Antibody variants against an actinomycete antitoxin-domain protein

The surface this antibody Fv covers is made of helices and adjoining loops, with acidic, aromatic and small residues side by side. It belongs to an antitoxin Xre/MbcA/ParS-like toxin-binding domain-containing protein from Actinomycetes. All structures and outcomes here are computed rather than measured, with binding predicted from how a model rates the interface.

Target: MTDTAMDRTSAGKTSASGKHREKPARGEDVGPKLLPMKVRAAASAVGGQANLAEWVGVARSQPTRWAAGETEPSTAVARAVTDLEFIASRARMVWSDSVLPDWLNGHNAFLDGATPLEMIRQGRTSEVLDAITGDEAGVYA

Starting design: VH: QVQLVQSGAEVKKPGASVKVSCKAFGYTFTSYAMHWVRQAPGQGLEWVGWINPKRGVTNYAQKFQGRVTMTRDTSISTAYMELSRLRSDDTAVYYCARFPGPLTSSTIWGQGTMVTVSS VL: DIQMTQSPSSVSASVGDRVTIACRASESVSSFLNWYQQRPGKAPQLLIYAASSLRSGVPSRFSGSGSGTDFTLTINSLQPEDFATYYCQQGFTTSYTFGGGTKLEIK

H: and L: mark the binder's heavy and light chains, and residues without a prefix belong to the target. Numbering is sequential along each chain. Each variant is built on the incumbent, the best design so far, and its changes are kept only if it scores above that design.

What does H:R55K do in CDR-H2, when the starting design has no reliable placement on the target? It is predicted to be deleterious. The variant cannot be placed either, so no contacts explain the preference for arginine.

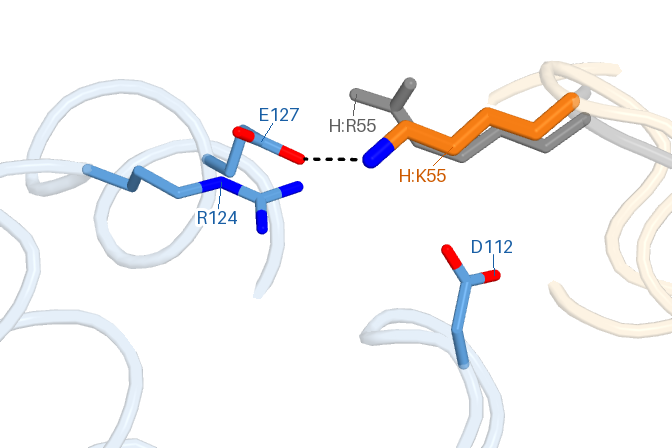
H:R55K is shown with Asp112, Arg124 and Glu127, with the old side chain gray, the new one orange and target residues blue. Dashes in these pictures mark polar contacts in a single prediction; a bond that most other predictions lack is treated as absent in the text.

Does H:S31K matter in CDR-H1, where the serine's contacts are likewise unknown? The change is predicted to be neutral and is dropped. The binding geometry remains uncertain.

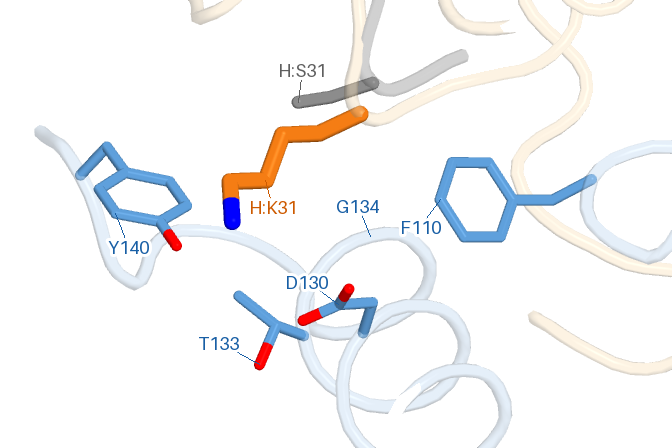
H:S31K is shown with Phe110, Asp130 and Thr133.

How does H:P102R fare, replacing a CDR-H3 proline with no assignable contacts? It scores below the incumbent. The proline may help shape the loop, but there is no dependable structure to check this against.

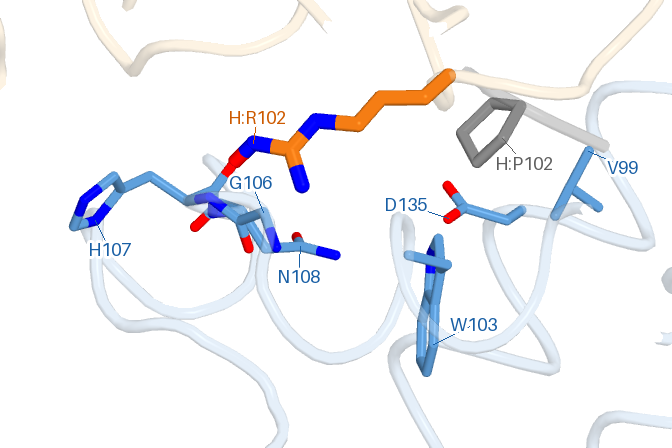
H:P102R is shown with Trp103, Asn108 and Asp135.

What follows from H:T104I + L:S30R, in CDR-H3 and CDR-L1, where neither original residue has known partners? The pair is predicted to stabilize the complex, and both changes are kept. The binder now has a defined placement: L:Arg30 forms a salt bridge with Asp102 and rests against Asn105, while H:Ile104 only grazes Asp135. The charge pairing is a plausible contributor, but neither change is tested alone, so the credit cannot be divided.

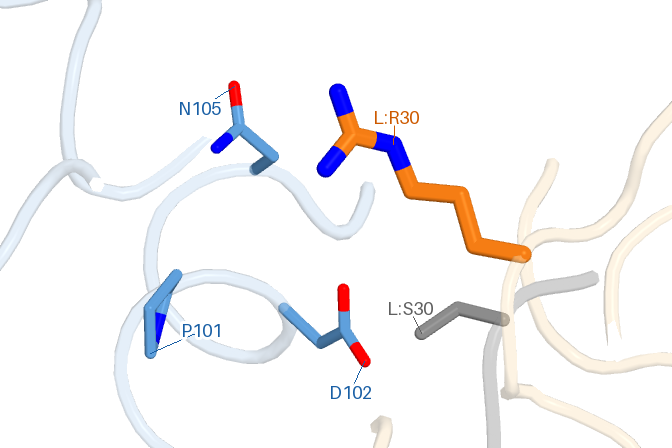
L:S30R is shown with Pro101, Asp102 and Asn105.

What about L:F92R in CDR-L3, where the phenylalanine shares a backbone-to-backbone hydrogen bond with His107? This variant scores far below the incumbent and can no longer be placed reliably. Arginine has the same backbone groups, so the aromatic ring probably helps hold the loop where that bond can form.

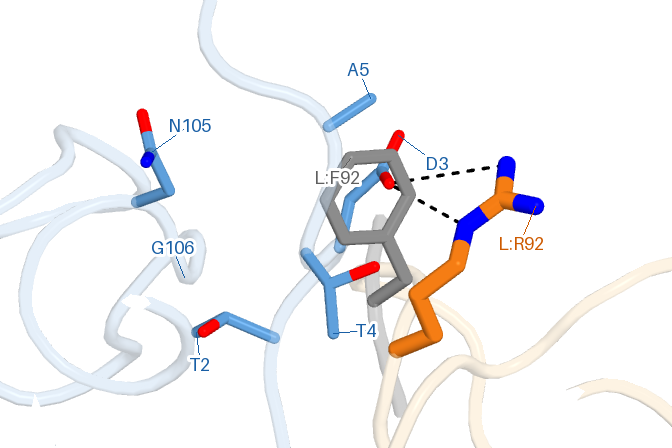
L:F92R is shown with Asn105, Gly106 and target residues near the N-terminus.

Can H:P100S make a difference, given that this CDR-H3 proline has no persistent contact with the target? It is predicted to be beneficial and joins the incumbent. The serine brushes Gly134, Asp135 and Gly138. Such light contacts explain little, though a freer backbone may let the loop settle against this helix.

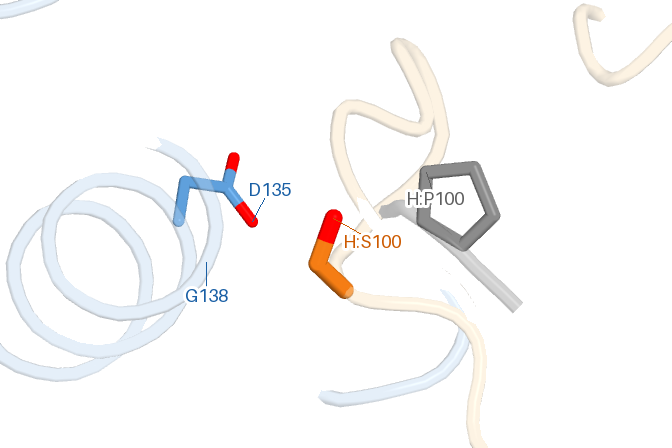
H:P100S is shown with Asp135 and Gly138, with the old binder laid onto the new pose.

How does H:L103W affect a CDR-H3 leucine that lies against Trp95 and Trp103? It is predicted to destabilize the complex. The tryptophan keeps both partners and adds Val99 and Asp102, while L:Phe32 reaches Trp103. More contact need not mean a better fit, and the large ring may crowd this hydrophobic patch.

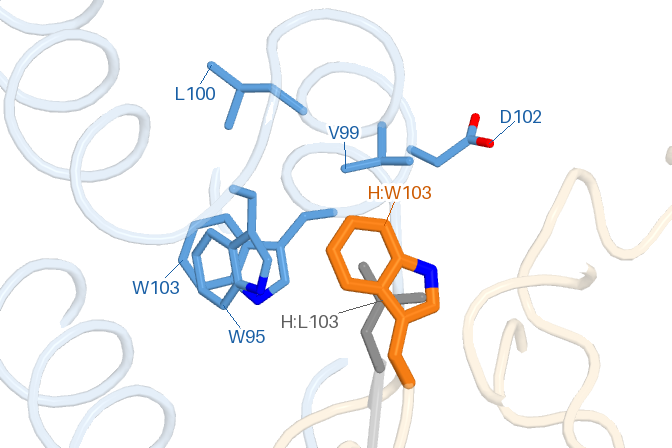
H:L103W is shown with Trp95, Val99, Asp102 and Trp103.

What happens with L:S31K in CDR-L1, where serine hydrogen-bonds to Asp102 through both backbone and side chain? The variant scores below the incumbent. Lysine leans on Asp102 but makes neither bond. A short, well-positioned hydroxyl seems to suit this carboxylate better than a positive charge on a long, flexible chain.

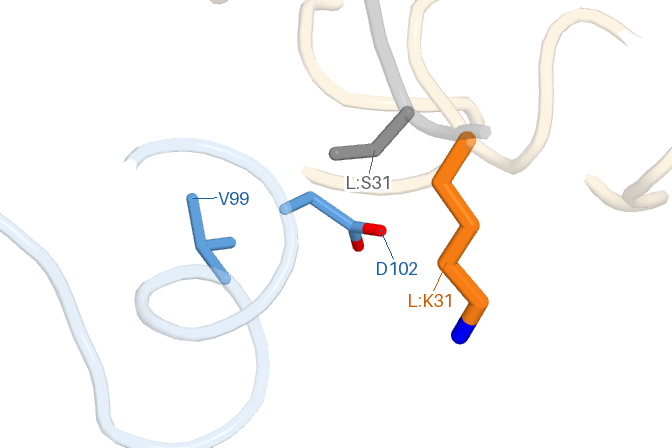
L:S31K is shown with Val99 and Asp102.

Where does H:W50S rank, replacing a CDR-H2 tryptophan that covers Ala109, Asp112 and Gly113? It scores far below the incumbent, and its placement becomes uncertain. The broad indole likely gives this target loop a supporting surface that serine cannot supply.

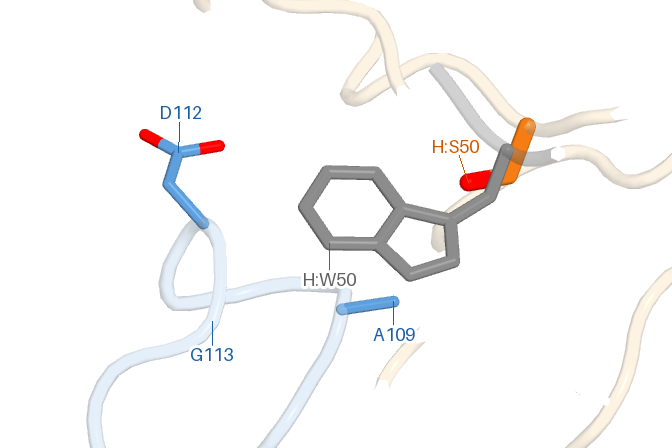
H:W50S is shown with Ala109, Asp112 and Gly113.

What does H:L103T do at the leucine touching Trp95 and Trp103? It is predicted to be deleterious. Threonine retains Trp103 but loses Trp95, although H:Ser106 gains a hydrogen bond to the Gly138 backbone. Together with the tryptophan variant, this suggests that a medium-sized nonpolar side chain fits best.

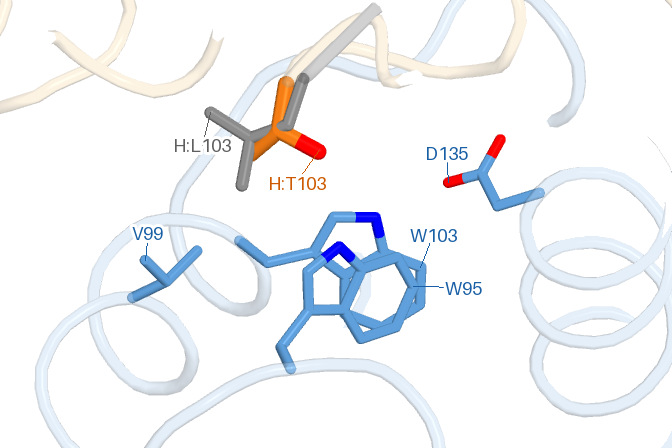
H:L103T is shown with Trp95, Val99 and Trp103.

How does H:S31R fare, now that this serine is seen to skim Phe110? It scores above the incumbent and replaces it. The arginine forms a salt bridge with Asp130, a likely source of the gain. Lysine here was predicted to be neutral, but in a design without a settled placement, so the difference could reflect either that background or arginine's reach and forked charged group.

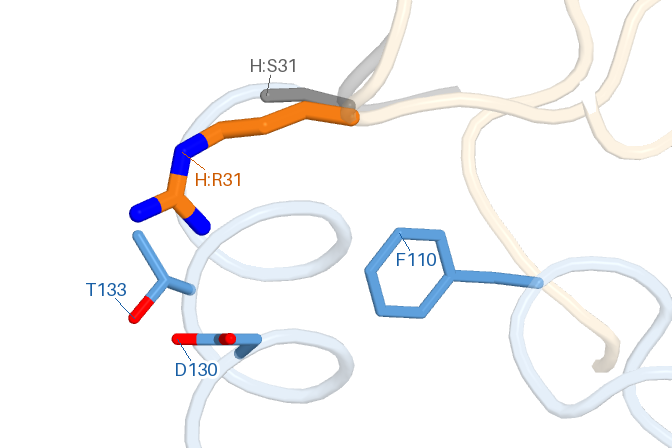
H:S31R is shown with Phe110, Asp130 and Thr133.

What comes of H:N52W in CDR-H2, where asparagine hydrogen-bonds to Asp112 and the Phe110 backbone? The change is predicted to destabilize the complex severely, leaving no trustworthy arrangement of the partners. A bulky ring probably cannot fit where the compact amide bridges the loop.

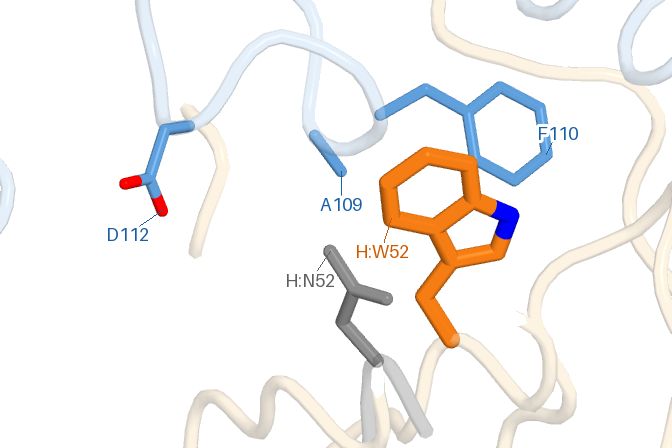
H:N52W is shown with Ala109, Phe110 and Asp112.

And H:G101S, at a CDR-H3 glycine that only just meets Asp135? It scores below the incumbent. The serine's backbone hydrogen-bonds to Asn108, its side chain bonds to the Ala109 backbone, and H:Pro102 gains contact with Gly106. However, L:Arg30 loses its packing against Asp102, L:Ser31 its backbone bond to Asp102, and L:Phe92 its backbone bond with His107. The local gains appear to come at the cost of the light chain's fit.

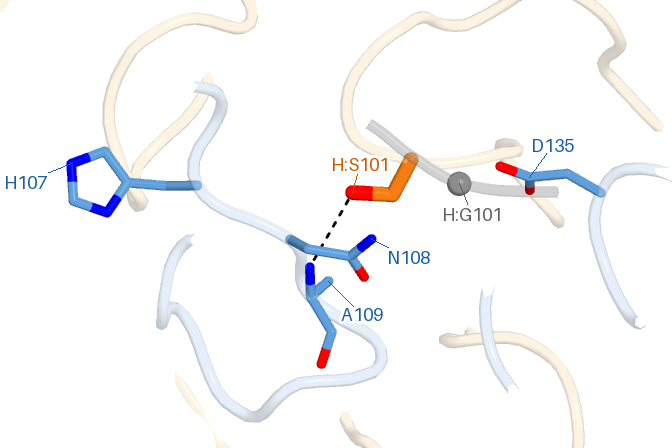
H:G101S is shown with His107, Asn108, Ala109 and Asp135.

Does L:T94S alter anything in CDR-L3, where threonine sits against His107 and Gly113? It is predicted to be neutral, so threonine stays. Serine keeps only the His107 contact, suggesting that the methyl group and the contact with Gly113 contribute little.

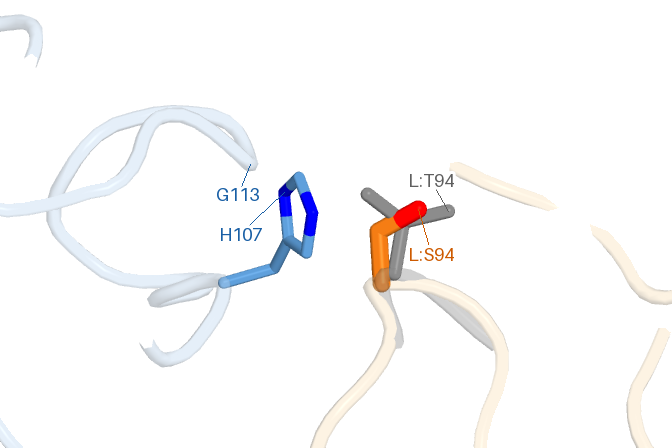
L:T94S is shown with His107 and Gly113.

What is the effect of L:F32L in CDR-L1, where the ring contacts Asp102 and Gly106? It is predicted to stabilize the complex and is kept. Leucine touches only Asp102, but L:Phe92 now meets Asn105 and L:Tyr96 hydrogen-bonds to the His107 backbone. The smaller side chain may let CDR-L3 move closer.

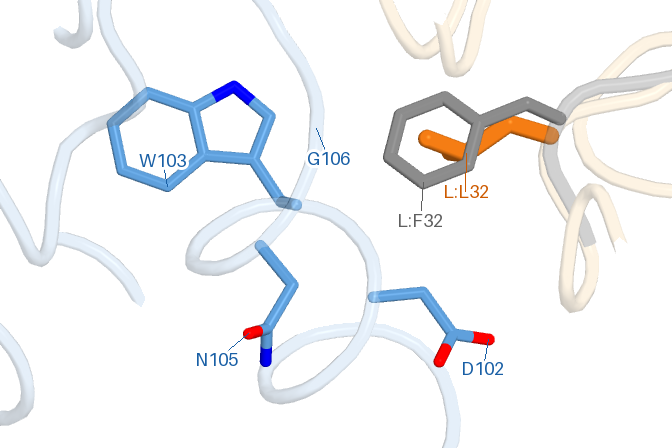
L:F32L is shown with Asp102, Trp103, Asn105 and Gly106.

The best design overall carries H:S31R + H:P100S + H:T104I + L:S30R + L:F32L. It scores far above the start, and its interface is predicted with moderate confidence.

Final design: VH: QVQLVQSGAEVKKPGASVKVSCKAFGYTFTRYAMHWVRQAPGQGLEWVGWINPKRGVTNYAQKFQGRVTMTRDTSISTAYMELSRLRSDDTAVYYCARFSGPLISSTIWGQGTMVTVSS VL: DIQMTQSPSSVSASVGDRVTIACRASESVRSLLNWYQQRPGKAPQLLIYAASSLRSGVPSRFSGSGSGTDFTLTINSLQPEDFATYYCQQGFTTSYTFGGGTKLEIK

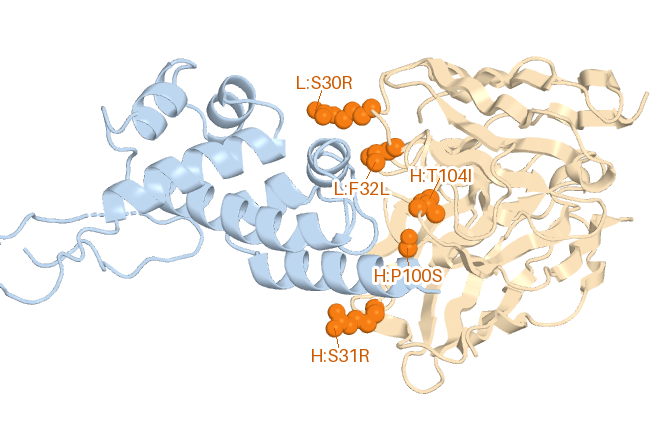
The whole final complex is shown with the target pale blue, the binder pale orange and side chains that differ from the start as orange spheres.

The predictions favor a binder that meets this target's acidic residues with arginines: L:Arg30 at Asp102, H:Arg31 at Asp130, and H:Arg55 at Asp112 and Glu127. Beside them, they favor compact hydrogen-bonding side chains, with L:Ser31 at Asp102 and H:Asn52 at Asp112 and the Phe110 backbone. The loop from Gly106 to Gly113 is best met by aromatic residues, with H:Trp50 lying against it and L:Phe92 and L:Tyr96 bonding to the His107 backbone. The patch of Trp95, Val99 and Trp103 suits the medium-sized, nonpolar H:Leu103, with H:Pro102 alongside.

The predictions also favor modest bulk at L:Leu32, glycine at H:101 and serine over proline at H:100. They argue against giving up the rings of H:Trp50 or L:Phe92, putting long or bulky residues in the compact polar positions, and adding contacts in one loop at the expense of hydrogen bonds in another.